Biochemist: The target is bacterial phosphopantetheine adenylyltransferase, with this sequence: MKRVLYPGTFDPITLGHVDVISKAARLFDEVVVGVAAQTPKETLFELEERMELVERTLKHFSFSNAIALPYTGLTVDFAKELNCCAIIRGLRAVSDFETEFQLALMNRRLKPEIETLFLMPEDNHIYLSSSLVKEISRLGGEISAFVPTVVMEALKQKIGKRNSNPVAISRPR

The starting design is this minibinder: MRKVFSEKEVIEFIREALKAFREIRERRREEGTDSSIDLIIIIKGDKVYIIIISENGGKIRIIVFIFRIKEE

The predicted pose of the binder on its target:
Amino acid sequence: MKRVLYPGTFDPITLGHVDVISKAARLFDEVVVGVAAQTPKETLFELEERMELVERTLKHFSFSNAIALPYTGLTVDFAKELNCCAIIRGLRAVSDFETEFQLALMNRRLKPEIETLFLMPEDNHIYLSSSLVKEISRLGGEISAFVPTVVMEALKQKIGKRNSNPVAISRPR
Amino acid sequence: MRKVFSEKEVIEFIREALKAFREIRERRREEGTDSSIDLIIIIKGDKVYIIIISENGGKIRIIVFIFRIKEE
């Protein structure tokens, strides 16, 4: 049995993440989507919310060999605990690959038996990030092409509550 | 004879490969060809594997680059 770990904050999960999960699910027997409880940045969604969005997304796309689990601490330690053979990372065309590569080399030094695989999203999703999606949503932009429907609904509720305005700004007709 | 590469040299190669790969995917999309191209990077031990997979009309081609990374 070949199990892999796909770690992330998933705040929220995007269609770029779904592409990577889909590819990993075709290559391996089981994919654990590891939802990090700890993050250096403040999250829009609480851990339980992020877990629910991932779980509903996995069900919606019928990924029968993918499950979501929360974790704390080092990703390599969690991968070892789960007896994973590899850590999956998304490979975006954006400037953060150097950081991702250096982290993968550090993980190799910490747990040399754990390999790192980089997988690309589809062409139309290669630029997506949770931060970009949140920013577009906050500015009132359309996000349906970037996230699962359950995430779009969750973003509208979370952002809509914050953007409720009693001042007389009328909606255009 | 295998060449040993620094981390910096491997990063630069991958950056150039990603740029070229993206240009190839964009061209294929614009031309509307019945083909696909994908990239997988595997870090295993002291090696980095760069695997390019292309499919044209049901034929699959796989190209593998292998780099040995200098310790430190």
């Amino acid at each position: 049995m070949k199990r892999v770990l796909y770690p992330g904050t998933f705040d929220p999960i995007t269609l770029g993440h779904v592409d990577v999960i889909s590819k990993a699910a075709r290559l391996f027997d089981e994919v654990v989507v590891g939802v990090a409880a700890q993050t250096p940045k403040e999250t829009l969604f609480e851990l339980e919310e992020r877990m629910e969005l991932v779980e509903r997304t996995l069900k919606h796309f019928s990924f029968s060999n993918a499950i979501a689990l929360p974790y704390t601490g080092l990703t390599v330690d969690f991968a070892k605990e789960l007896n994973c053979c590899a850590i999956i990372r998304g490979l975006r065309a954006v400037s953060d690959f150097e950081t991702e590569f250096q982290l993968a080399l550090m993980n190799r030094r910490l747990k040399p038996e754990i390999e790192t695989l980089f997988l690309m999203p589809e062409d139309n999703h290669i630029y997506l990030s949770s931060s970009l999606v949140k920013e577009i949503s906050r500015l009132g932009g359309e996000i349906s092409a970037f996230v699962p429907t359950v995430v779009m609904e969750a973003l509208k509720q979370k952002i809509g509550k914050r953007n409720s305005n009693p001042v007389a700004i009328s909606r255009p007709r | 004879m295998r060449k040993v590469f620094s981390e910096k040299e491997v990063i630069e190669f991958i950056r150039e490969a990603l740029k070229a790969f993206r240009e190839i995917r964009e061209r294929r999309r614009e031309e509307g060809t019945d083909s696909s191209i994908d990239l997988i990077i595997i870090i295993k031990g002291d090696k980095v594997y760069i695997i390019i997979i292309s499919e044209n009309g049901g034929k699959i081609r796989i190209i593998v680059f292998i780099f040995r990374i200098k310790e430190e």

Structural biologist: All structures and binding outcomes here are computed predictions, and none has been measured.

Biochemist: Which better describes the R15Q candidate: a stronger binder than the starting design, or a weaker one?

Structural biologist: Neither; it is predicted to bind about equally. Arg15, in the binder's first helix, forms a salt bridge with target Glu98. Neutral glutamine gives that up, but lies against target Val94 and hydrogen-bonds to its backbone, apparently an even trade. The starting design remains the running best.

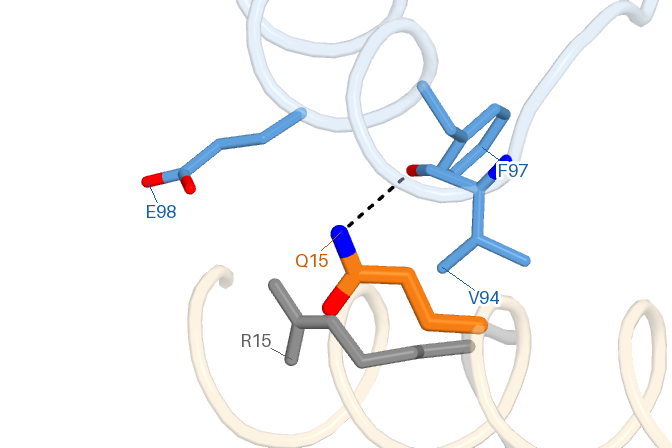
R15Q beside target Val94, Phe97 and Glu98, with the old side chain gray, the new one orange and target residues blue. These views use one predicted model apiece and draw its polar contacts as dashes; the description keeps to bonds found in a majority of the models.

Biochemist: What's the binding verdict on I14M+D38G?

Structural biologist: Unfavorable: much weaker predicted binding. Ile14 in the binder's helix touches target Phe97 and Phe101, while Asp38 in its first strand pairs with target Lys23. Glycine removes that charge and may loosen the strand, but the candidate has no reliable docked structure, so neither replacement can be singled out.

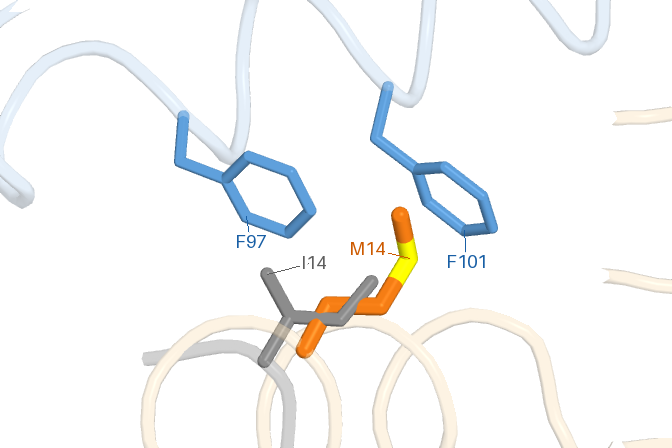
I14M with target Phe97 and Phe101.

Biochemist: Is it true that I41V+G45R would leave binding unaffected?

Structural biologist: No, predicted binding drops. Binder Ile41 reaches from the first strand to target Leu91, Phe97 and Phe118. The shorter valine retains only Phe118, including their backbone hydrogen bond. In the following loop, Arg45 keeps glycine's backbone bond to target Arg108, which also gains a salt bridge with binder Glu7. Lost hydrophobic packing is a plausible cause, though the pair leaves that open.

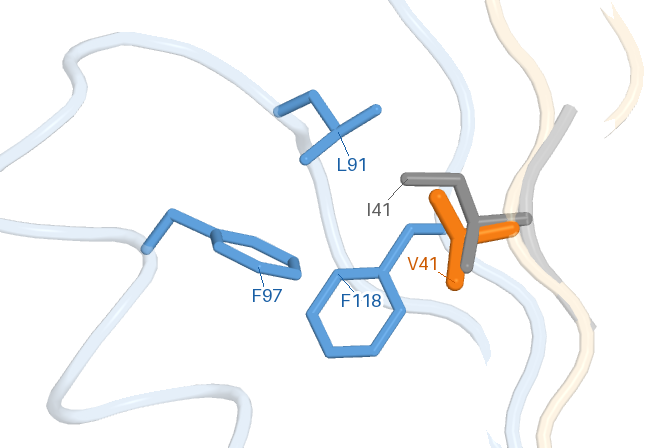
I41V with target Leu91, Phe97 and Phe118.

Biochemist: Characterize the binding outcome of L39P+I43L.

Structural biologist: Essentially unchanged binding is predicted, so neither is kept. Both sit in the binder's first strand. Pro39 touches target Met120 as leucine does, although binder Phe21 loses that contact. Leu43 keeps isoleucine's contact with target Phe101 and backbone bond to Thr116, while exchanging Phe118 for Ala104 and Leu105.

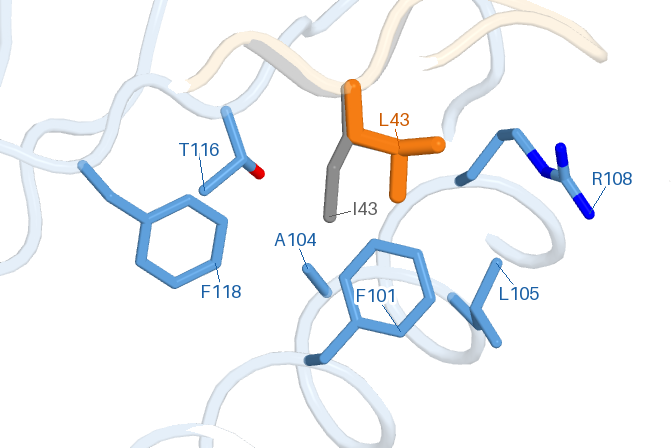
I43L with target Phe101, Ala104, Leu105, Arg108, Thr116 and Phe118.

Biochemist: Does I11P+D38K make a stronger binder than the running best, or a weaker one?

Structural biologist: A far weaker one, by prediction, with no dependable binding arrangement. Binder Ile11 rests against target Glu98 and Phe101, and proline there could disrupt the helix. Lys38 would put a positive charge where aspartate attracts target Lys23. Either could be responsible.

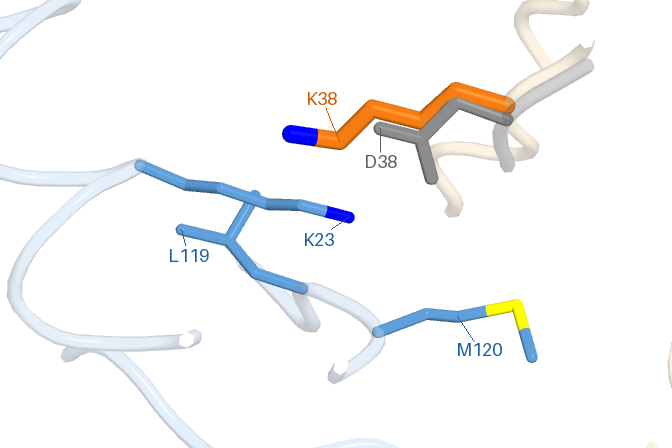
D38K, laid onto the earlier design's pose, with target Lys23, Leu119 and Met120.

Biochemist: What's the verdict on E12A+D38R?

Structural biologist: Unfavorable: predicted binding falls sharply, and the binder's placement is uncertain. Alanine removes a helix charge close to the like-charged target Glu98, which should be harmless. Arginine reverses the charge facing target Lys23. Suspicion therefore falls on losing Asp38, although it is not replaced alone.

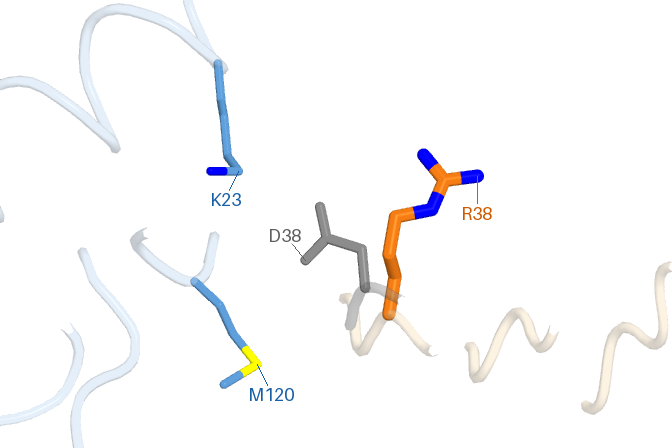
D38R with target Lys23 and Met120.

Biochemist: Would R15F+K44L leave binding unaffected?

Structural biologist: No, computed binding drops steeply, leaving no trustworthy complex. Hydrophobic side chains displace the partners of two target acids: binder Arg15 pairs with Glu98, and Lys44, at the end of the first strand, with Glu115. Since R15Q tolerates losing the former bridge, the bulky phenylalanine or the loss of Lys44 seems the likelier problem.

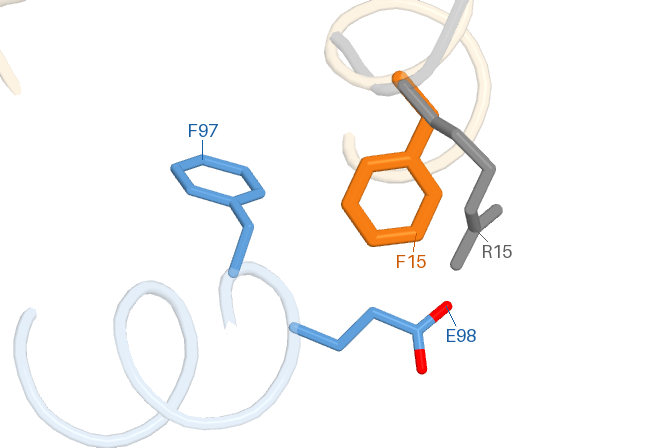
R15F, laid onto the earlier design's pose, with target Phe97 and Glu98.

Biochemist: How would you characterize E7D+V10I?

Structural biologist: About unchanged in predicted binding. Early in the binder's helix, the shorter Asp7 still touches target Leu105 but loses glutamate's salt bridge to Arg109. Ile10 meets target Phe101 as valine does. Binder Arg25 also loses its hydrogen bond to the backbone of target Pro121. Neither polar link looks essential, and the starting design stays.

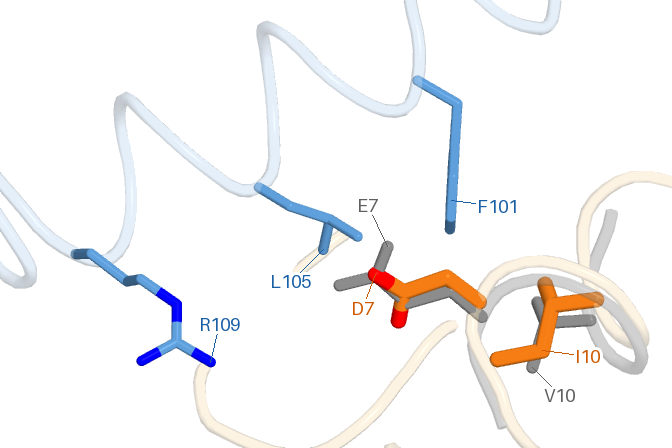
E7D+V10I with target Phe101, Leu105 and Arg109.

Biochemist: Is I43L alone a stronger binder than the running best, or a weaker one?

Structural biologist: A stronger one, as modelled, and it becomes the running best. The strand keeps its backbone bond to target Thr116, while the side chain shifts from target Phe101 and Phe118 to Ala104 and Leu105. Leucine branches farther from the backbone than isoleucine, which may fit that helical surface better. In hindsight, Pro39 probably offsets this benefit in the earlier pair.

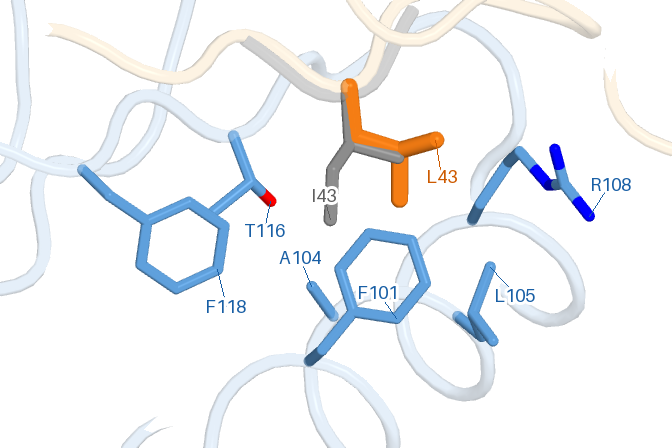
I43L with target Phe101, Ala104, Leu105, Arg108, Thr116 and Phe118.

Biochemist: What's the binding verdict on R15Q+R22L?

Structural biologist: Favorable: stronger predicted binding, so both join Leu43 in the running best. Gln15 again trades the bridge with target Glu98 for contact with Val94. Farther along the helix, Arg22 only grazes target Arg92, Ala93, Val94 and Tyr127; leucine lightly brushes Val94, Met120 and Ile126. Binder Leu18 also gains target Met120. Leucine may suit these largely nonpolar surroundings, but R15Q's earlier neutral result comes from a different background, so the credit is uncertain.

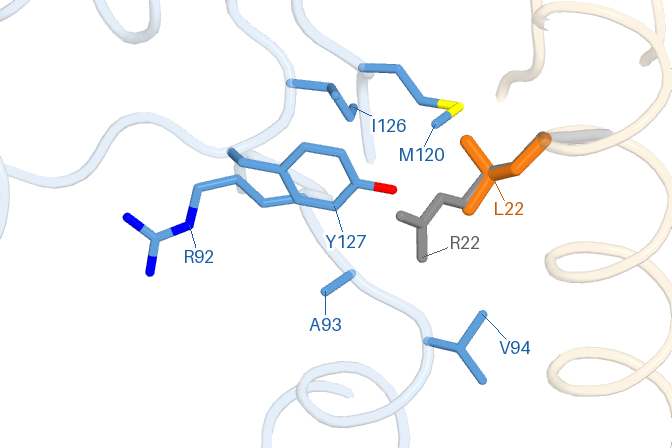
R22L with target Arg92, Ala93, Val94, Met120, Ile126 and Tyr127.

Biochemist: Is it true that I41V by itself would leave binding unaffected?

Structural biologist: No, binding is expected to drop. Valine preserves the packing and backbone bond with target Phe118 but loses Leu91 and Phe97. With nothing else replaced, this suggests that isoleucine's extra carbon helps fill the hydrophobic space between them. Ile41 stays.

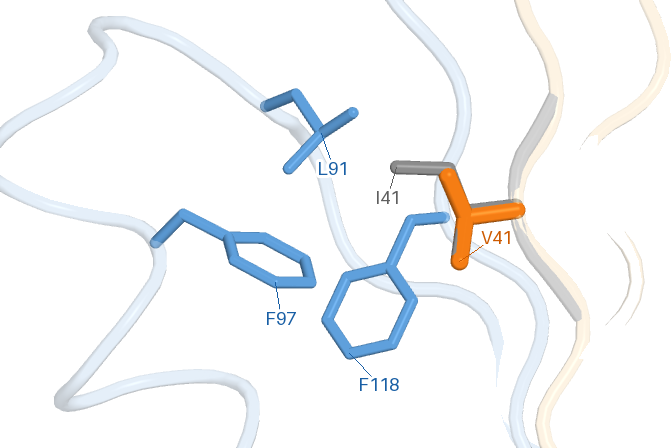
I41V with target Leu91, Phe97 and Phe118.

Biochemist: Characterize the outcome of I14K+I40G.

Structural biologist: Severely impaired binding is predicted, with no convincing docked arrangement. Lysine brings a charge to the helix position facing target Phe97. Glycine removes the side chain resting on target Leu119 and makes the strand more flexible. Both are plausible liabilities, and their effects cannot be separated.

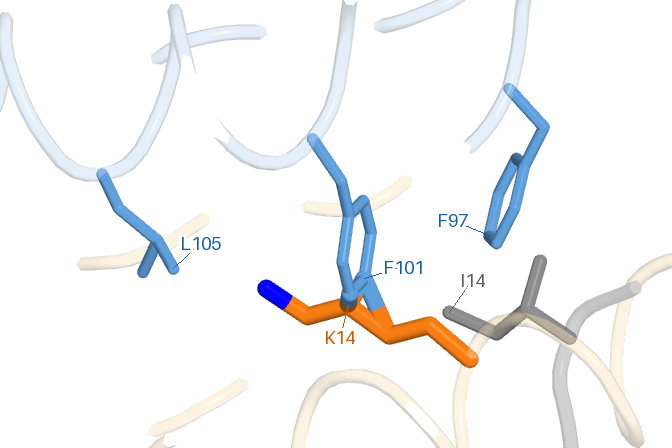
I14K with target Phe97, Phe101 and Leu105.

Biochemist: Which describes I14V+L18M: stronger than the running best, or weaker?

Structural biologist: Stronger in the prediction, and both are carried forward. The smaller Val14 still meets target Phe97. One helical turn away, Met18 keeps leucine's contacts with target Phe97 and Met120 and adds Leu91 and Val94. Binder Glu7, Ile11 and Lys19 gain target Phe101, Phe97 and Val94 respectively, while Leu39 loses Met120. Flexible methionine beside a smaller neighbor may let the helix settle more snugly, though the gain belongs to the pair.

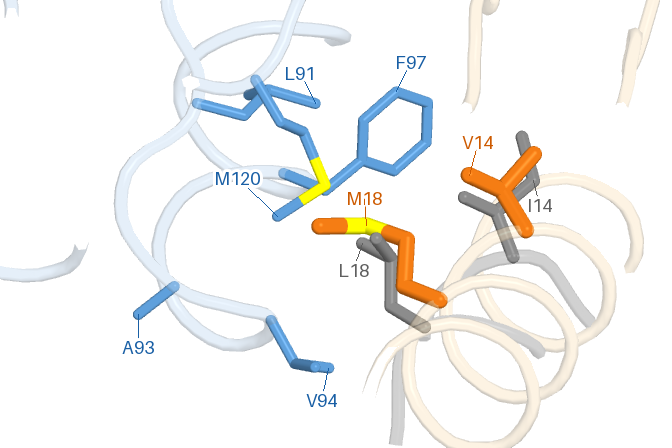
I14V+L18M with target Leu91, Ala93, Val94, Phe97 and Met120.

Biochemist: And the verdict on F21V+I41V?

Structural biologist: Indifferent: no real predicted change, so neither is adopted. In the helix, Val21 touches target Met120 as phenylalanine does. Val41 keeps target Phe97 and Phe118, and Ile41 in this background no longer reaches Leu91, so shortening it may cost less. Elsewhere, binder Leu39 gains target Met120 as Met18 loses it, and binder Arg29 loses target Asp123.

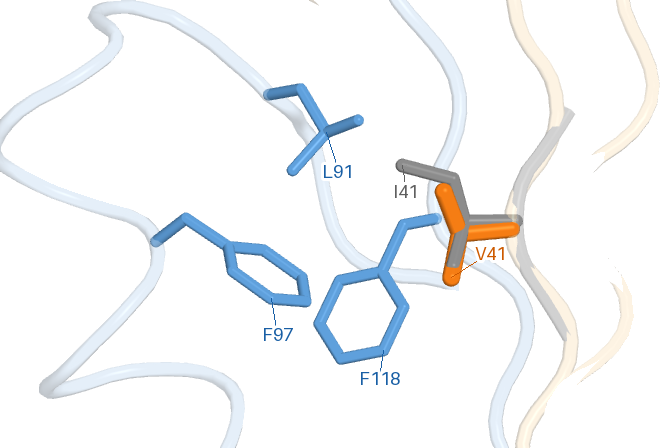
I41V with target Leu91, Phe97 and Phe118.

Biochemist: Would I11F+Q15Y leave binding as it is?

Structural biologist: No, predicted binding drops a long way. Both helix positions keep their target partners: Phe97, Glu98 and Phe101 for Phe11, and Val94 for Tyr15. However, binder Glu7 and Leu43 lose target Phe101, gaining Arg109 and Arg108 respectively, and binder Ile41 loses target Phe97. The rings may wedge the binder away from the hydrophobic patch, though the contacts hardly explain so large a fall.

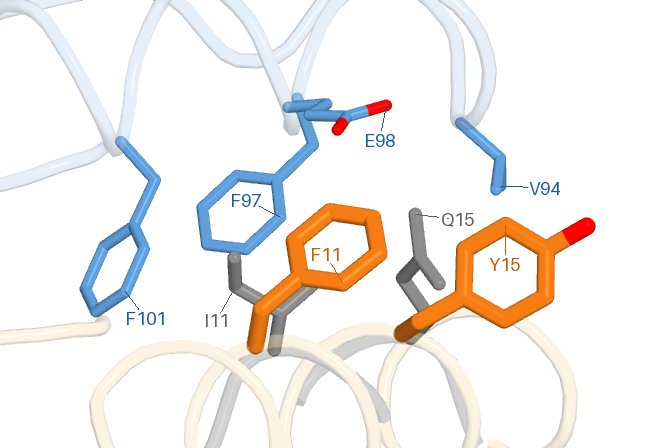
I11F+Q15Y with target Val94, Phe97, Glu98 and Phe101.

Biochemist: Characterize the binding outcome of I41V+I63D.

Structural biologist: Impaired binding is predicted. Val41 retains isoleucine's target partners, Phe97 and Phe118, while binder Gln15 gains target Phe97 and Leu39 gains Met120. Position 63, in the binder's third strand, has no consistent target contact with either side chain. The contacts don't explain the decline; aspartate may unsettle the binder's fold, or valine may fill its space less well.

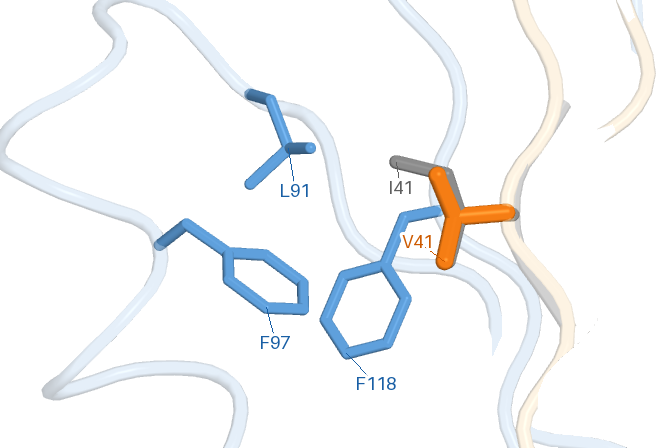
I41V with target Leu91, Phe97 and Phe118.

Biochemist: Which design comes out best overall?

Structural biologist: The one carrying I14V+R15Q+L18M+R22L+I43L, with a confidently modelled interface and far stronger predicted binding than the start: MRKVFSEKEVIEFVQEAMKAFLEIRERRREEGTDSSIDLIIILKGDKVYIIIISENGGKIRIIVFIFRIKEE

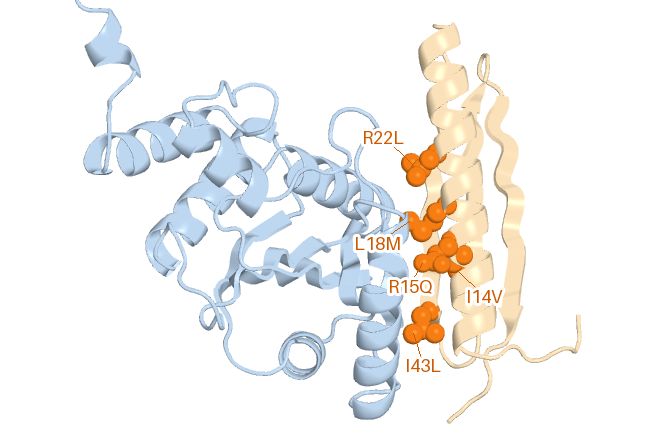
The whole final complex, with the target pale blue, the binder pale orange and side chains that differ from the start as orange spheres.

Biochemist: What does this target want from a binder?

Structural biologist: The predictions favor a helix and a strand covering the hydrophobic surface around target Phe97, Phe101 and Met120. On the binder's helix, that means moderately sized nonpolar side chains at Val10, Ile11 and Val14, flexible Met18, and Leu22 near target Met120, with Gln15 against target Val94.

The binder's strand makes backbone hydrogen bonds to target Phe118 and Thr116. Isoleucine is the safer choice at 41, and leucine is favored at 43, where it meets target Phe101, Ala104 and Leu105. Around the edges, the best design keeps complementary charges: binder Asp38 with target Lys23, Lys44 with Glu115, and Arg25 and Arg29 with Asp123. The bridges to target Glu98 and Arg109 appear dispensable.

With the caution that these come from paired replacements, the predictions argue against losing the acid at binder position 38 or the base at 44, placing aromatic rings at 11 and 15, putting charge at 14 or 63, and introducing proline into the helix or glycine into the binding strand.